The target is a HEPN domain-containing protein from Cyanophyceae, and the sequence used here may be one domain of it. Its site is a helical surface where aromatic and aliphatic side chains lie among charged ones. The binder is a 93-residue minibinder.

Target sequence: MRKKLARDYYQRANYRIQALSFFYEVGDYADVVRMCQEIIELFIKACLIIKGINYGKTHDPGGQVAENRERFPELSDEEIALLENISFEMRKDRELAFYGAVDIVPLEYYKQKNADKAIAYVNQIKSIVEKYFNSYAELEGSPDNTTCE

Starting binder sequence: GVREAIESARRLVRSARLLSGDEPFPAEFYEAMRQSSRTMRRRLIRALGEAERAGDEESARELRRLIERISELIERYSRLAERAEERERREAQ

The site includes the target's hydrophobic Tyr15, Ala19, Phe22, Phe23, Val26 and Met35, basic Arg12, Arg16 and Arg34, and acidic Glu25 and Glu38. The binder meets it mainly with its first two helices and the loop between them. All structures and outcomes are computed rather than measured, with each change judged by how a model rates the predicted interface. Each step changes the parent, meaning the best design so far, and is compared with it.

The first step, A32V, changes a helix 2 alanine that rests against the target's Phe23. Computed binding goes down, and the starting design remains the parent. The variant has no reliable placement on the target, but a plausible reading is that branched valine fits poorly in a space suited to a methyl group.

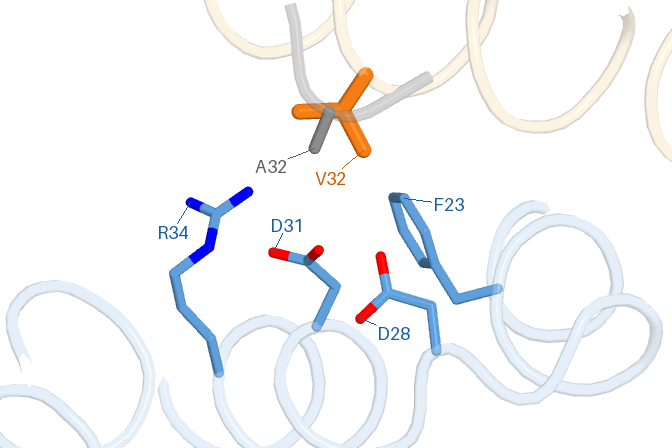
A32V beside the target's Phe23, Asp28, Asp31 and Arg34, with the old side chain gray, the new one orange and target residues blue. Dashes in these pictures mark polar contacts in a single prediction; the description keeps to bonds found in a majority of the models.

R11L/L18Q changes two residues in helix 1. The binder's Arg11 lies against the target's Glu25 and forms a salt bridge with it, while Leu18 only grazes the target's Gln18. The variant is a poorer predicted binder and is dropped. Its position on the target is uncertain. Leucine cannot keep the salt bridge, which is a likely cost, although the two changes are not tested separately.

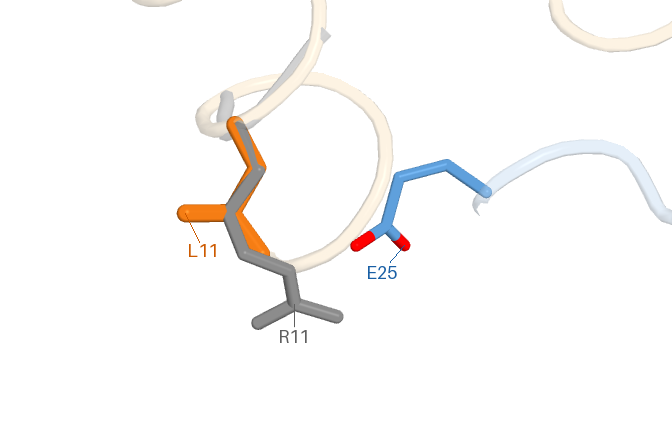
R11L near the target's Glu25, with the variant laid onto the parent's pose.

F25R replaces a loop phenylalanine that sits against the target's Arg16 and Met35. Predicted affinity is far lower, so Phe25 stays. No dependable complex emerges. The change probably gives up aromatic packing while bringing a positive charge toward the target's own arginine.

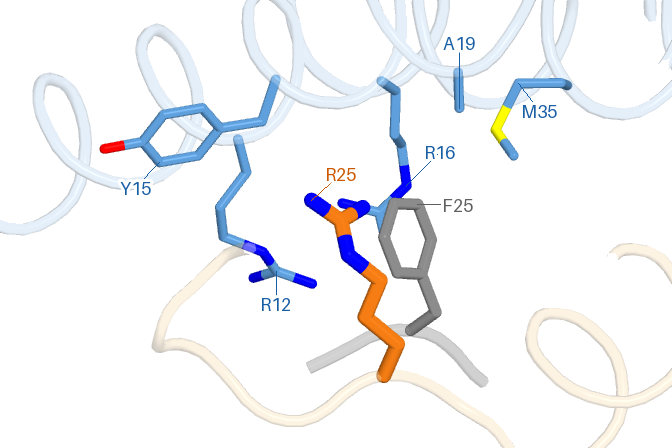
F25R superimposed on the parent's pose, among the target's Arg12, Tyr15, Arg16, Ala19 and Met35.

S15A changes a helix 1 serine that hydrogen-bonds to the target's Ser21. The variant outperforms the parent in silico and takes its place. Ala15 makes only light contact with the target's Gln18, Ser21 and Phe22, but other contacts shift. The binder's Leu19 gains packing on the target's Tyr15, its Glu23 gains packing on Arg12, and its Glu28 no longer lies close to the like-charged Glu38. A small, helix-favoring side chain may let the binder settle in a way that is worth more than the hydrogen bond.

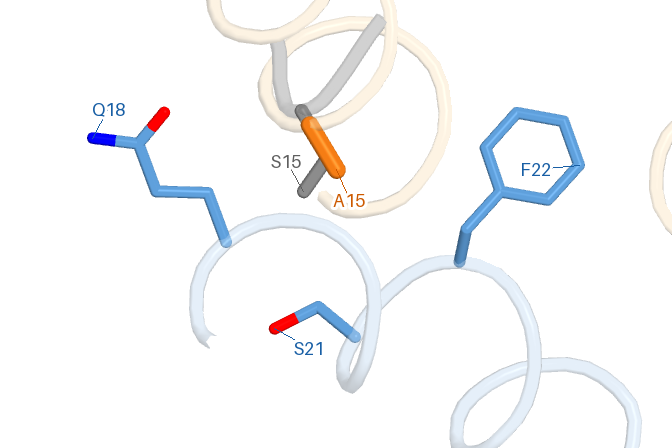
S15A facing the target's Gln18, Ser21 and Phe22.

E23S alters the binder's loop, where Glu23 lies against the target's Arg12 and Tyr15 and forms a salt bridge with Arg12. Computed binding goes down, and the change is not kept. The model cannot place this variant with confidence. Serine has neither the charge nor the reach of glutamate, so it presumably gives up these contacts without replacing them.

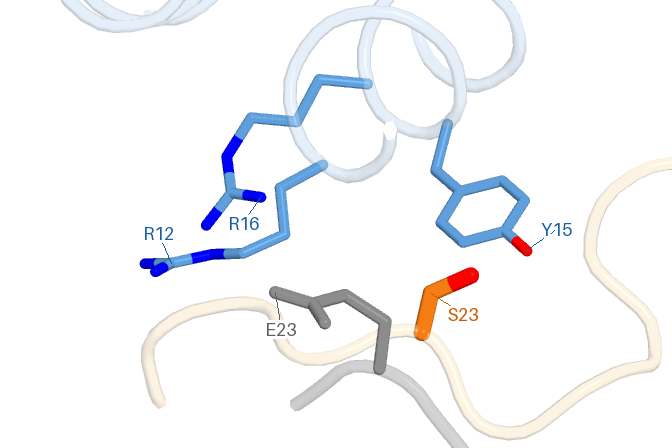
E23S next to the target's Arg12, Tyr15 and Arg16.

L19A shortens a helix 1 leucine that fits against the target's Tyr15, Gln18 and Ala19, and whose backbone hydrogen-bonds to Tyr15. The result is a much poorer predicted binder, and Leu19 is retained. No clear binding mode is found. Alanine could still make a backbone hydrogen bond, so the loss more likely reflects the missing hydrophobic bulk.

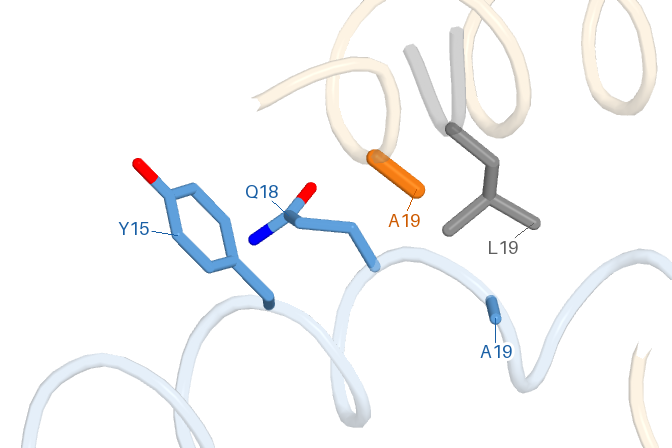
L19A opposite the target's Tyr15, Gln18 and Ala19.

A15E/L19A combines that truncation with a change at the binder's Ala15, which lightly touches the target's Gln18, Ser21 and Phe22. The pair underperforms the parent by a wide margin in silico and is discarded. Its placement is again unresolved. Since L19A is strongly unfavorable alone, this step cannot show what the glutamate contributes.

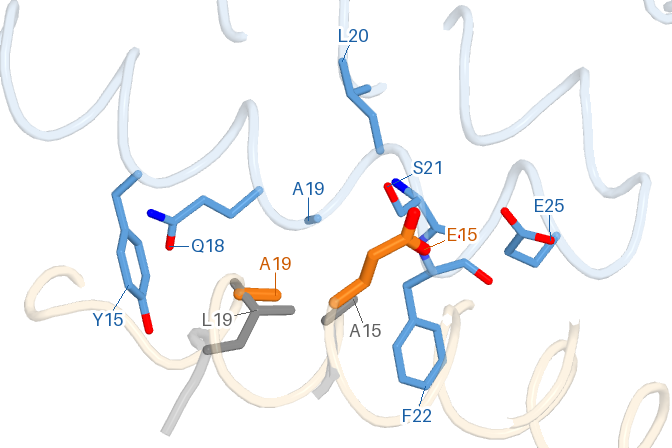
A15E/L19A overlaid on the parent's pose, near target residues including Tyr15, Gln18, Ala19, Ser21 and Phe22.

F29D changes a helix 2 phenylalanine that contacts the target's Phe23, Arg34, Met35 and Glu38. Predicted affinity is lower, and the parent stands. Asp29 forms a salt bridge with Arg34, but it lacks the ring's packing and sits near the like-charged Glu38. Elsewhere, the binder's Glu23 loses its contacts with Arg12 and Tyr15, while its Asp22 and Pro24 pick up Tyr15 and its Ser8 packs on Glu25. The new salt bridge apparently does not make up for the lost packing.

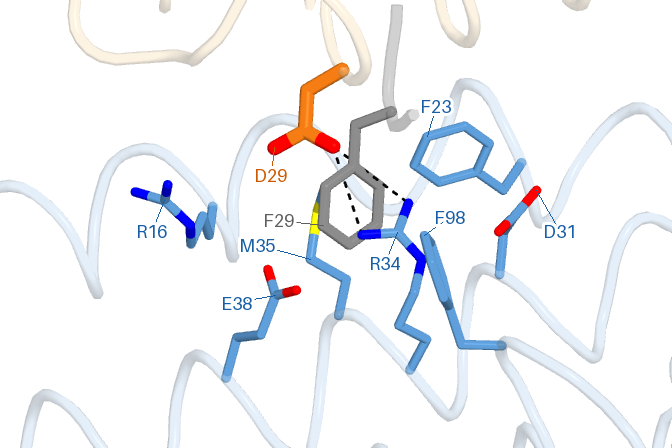
F29D among target residues including Phe23, Arg34, Met35 and Glu38.

A32I returns to the binder alanine that rests on the target's Phe23. Computed binding drops sharply, so Ala32 stays. There is no trustworthy structure to inspect. Isoleucine is larger than valine and both are branched close to the backbone, which suggests crowding against Phe23, perhaps with a cost to the helix as well.

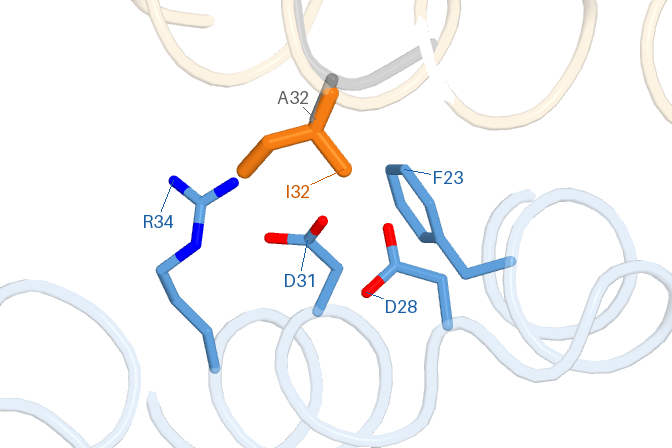
A32I placed on the parent's pose, beside the target's Phe23, Asp28, Asp31 and Arg34.

M33F changes the neighboring helix 2 residue, a methionine lying on the target's Phe22 and Phe23. The variant is a better predicted binder and becomes the parent, carrying S15A with it. Phe33 keeps both contacts and also reaches the target's Ala19, although the binder's Leu19 loses its packing on Tyr15. A broad, rigid ring probably fills this hydrophobic patch more completely than a flexible methionine does.

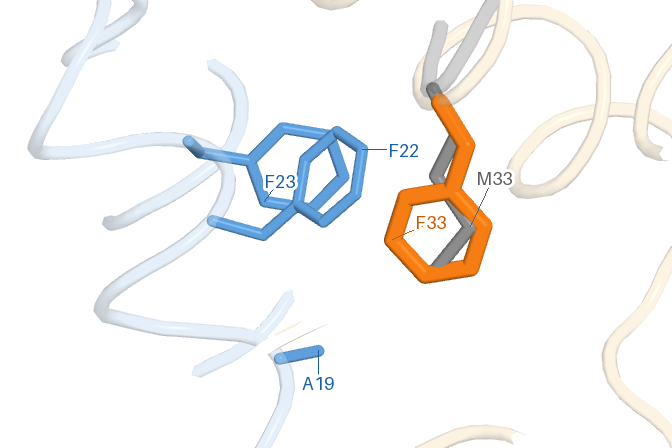
M33F against the target's Ala19, Phe22 and Phe23.

F29E revisits the binder phenylalanine that contacts the target's Phe23, Arg34, Met35 and Glu38. Computed binding goes up, and the change is carried forward. Like aspartate, Glu29 forms a salt bridge with Arg34 and lies near Glu38, but it also keeps packing on Met35. In the binder's loop, Glu23 loses its salt bridges with Arg12 and Arg16, while Pro24 comes to rest on Arg12 and Tyr15. The binder's Ser8 also gains packing on Glu25. Glutamate's extra methylene may allow charge pairing and nonpolar contact at once. The comparison with aspartate is imperfect, however, because only this parent contains Phe33.

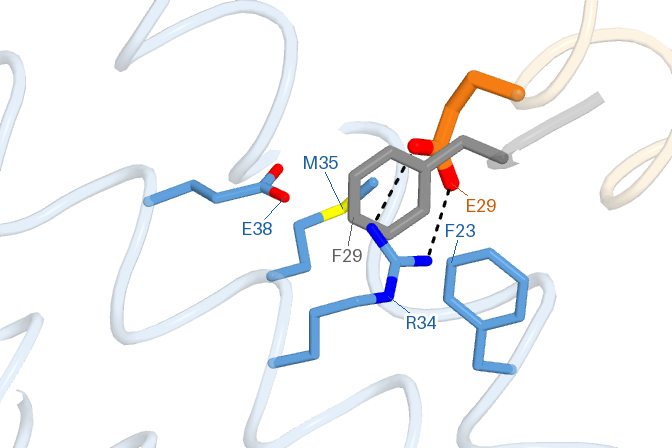
F29E with the target's Phe23, Arg34, Met35 and Glu38.

A15Q/P24V changes the binder's Ala15, which skims the target's Gln18, Ser21 and Phe22, and the loop proline lying on Arg12 and Tyr15. Predicted affinity is much lower, and neither change is kept. The model finds no convincing arrangement. Glutamine may be too large for its position, or valine may loosen a loop that proline holds in shape, and this step cannot distinguish the two.

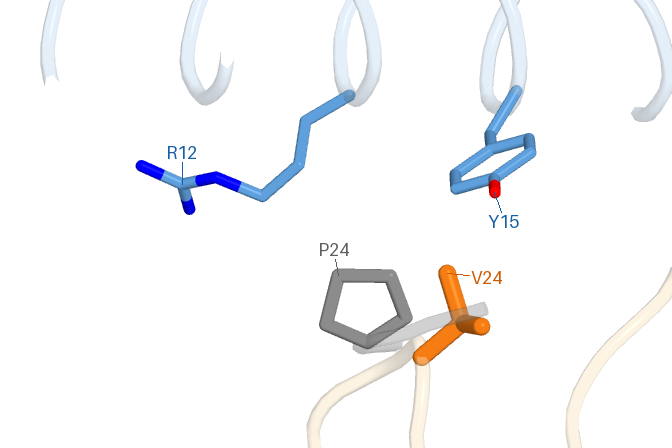
P24V near the target's Arg12 and Tyr15.

L12M/D22T changes a helix 1 leucine that contacts the target's Phe22 and a loop aspartate with no consistent target contact. The pair outperforms the parent in silico and is adopted. Met12 stays on Phe22, Thr22 now packs against the target's Tyr15, and the binder's Phe25 gains contact with Ala19. In exchange, the binder's Ala16, Glu23 and Pro24 lose packing on Phe22, Tyr15 and Arg12, respectively. Threonine may offer the tyrosine ring a more suitable surface, and methionine may adapt better to Phe22, but neither change can be credited alone.

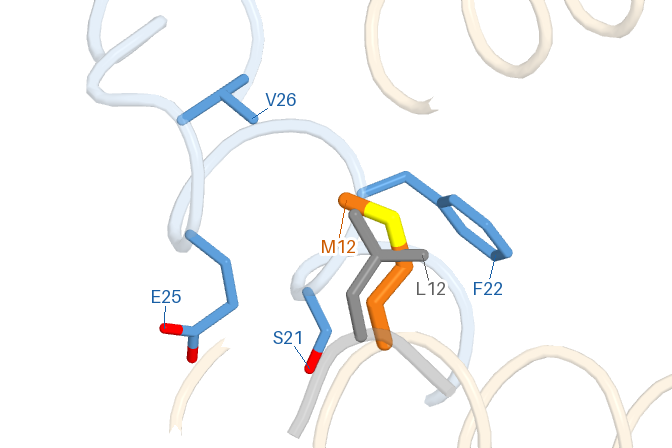
L12M beside the target's Ser21, Phe22, Glu25 and Val26.

A15E, now made by itself, replaces the binder alanine in light contact with the target's Gln18, Ser21 and Phe22. Computed binding falls steeply, and Ala15 is kept. Although the variant has no well-defined pose, the step shows that glutamate is unfavorable even with Leu19 present. Together with the serine and glutamine results, it suggests a confined position best suited to a small nonpolar side chain.

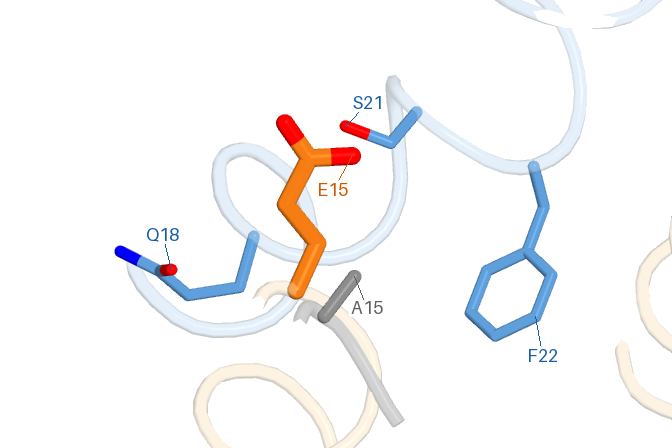
A15E laid onto the parent's pose, facing the target's Gln18, Ser21 and Phe22.

T39I changes a helix 2 threonine that lies against the target's Val26. The variant is a far poorer predicted binder and is set aside. Ile39 still packs on Val26, so the contacts do not explain the loss.

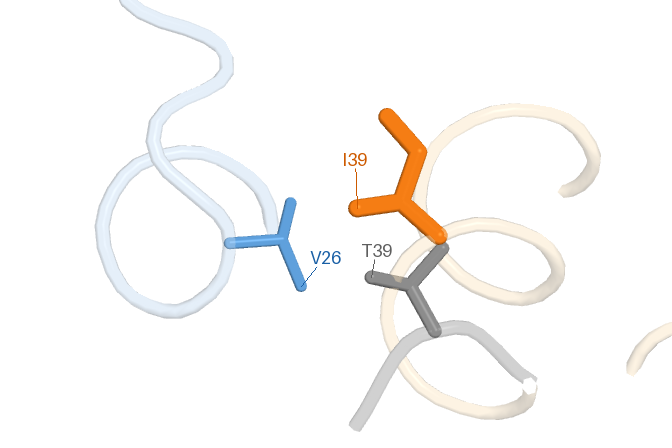
T39I next to the target's Val26.

R11E/L19A changes the binder arginine paired with the target's Glu25 and the leucine that, in this parent, packs on Tyr15, Gln18 and Ala19. Predicted affinity is far lower, leaving the parent unchanged. The complex cannot be modelled reliably. Glu11 would be expected to repel Glu25, but L19A alone caused a large drop earlier, so the cost of reversing the charge is unknown.

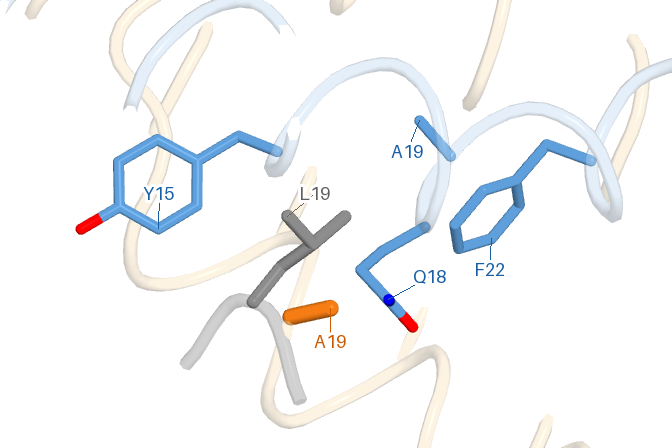
L19A superimposed on the parent's pose, with the target's Tyr15, Gln18, Ala19 and Phe22.

S37L replaces a helix 2 serine that only brushes the target's Phe22. The variant greatly underperforms in silico and is not retained. No credible pose results. Leucine may crowd Phe22 or displace the binder side chains already gathered around it.

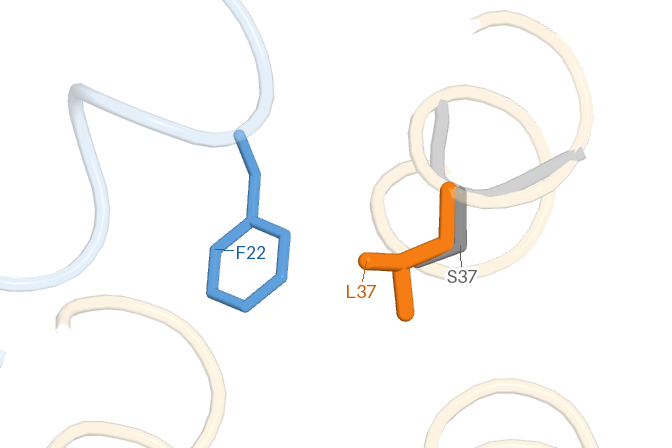
S37L overlaid on the parent's pose, near the target's Phe22.

The best design overall carries L12M/S15A/D22T/F29E/M33F. It is a far better predicted binder than the starting design, and its interface is modelled with confidence.

Final binder sequence: GVREAIESARRMVRAARLLSGTEPFPAEEYEAFRQSSRTMRRRLIRALGEAERAGDEESARELRRLIERISELIERYSRLAERAEERERREAQ

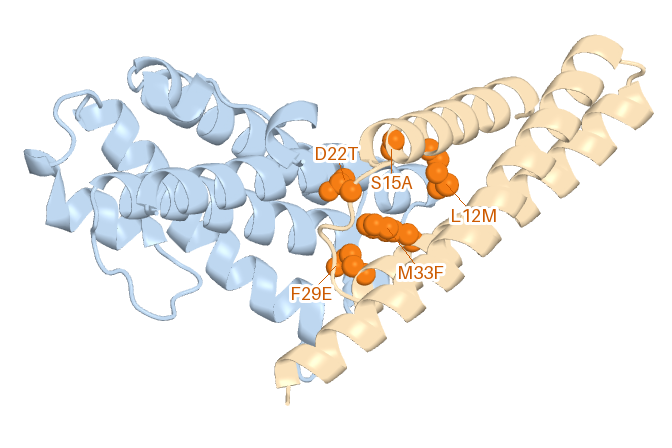
The whole final complex, with the target pale blue, the binder pale orange and the side chains that differ from the start shown as orange spheres.

For this target, the predictions favor a close hydrophobic fit over its Tyr15, Ala19, Phe22 and Phe23. On the binder, that means a leucine-sized side chain at position 19 and aromatic rings at 25 and 33. Met12 and Tyr77 add to the cover on the target's Phe22, and the binder's Thr22 and Pro24 lie on Tyr15, though their individual contributions are untested. Near the target's Val26, the binder supplies Ser36, Thr39 and Met40.

Around this core, the predictions favor glutamate at binder position 29, long enough to pair with the target's Arg34 while touching Met35. They are also consistent with keeping arginine at 11 opposite the target's Glu25, which the binder's Ser8 and Arg43 hydrogen-bond to as well. Binder positions 15, 32 and 37 do best when small, with alanine at the first two and serine at the third. The changes to avoid are added bulk at these positions, isoleucine at 39, truncation of Leu19 or Glu23, and a positive charge at 25 beside the target's Arg16.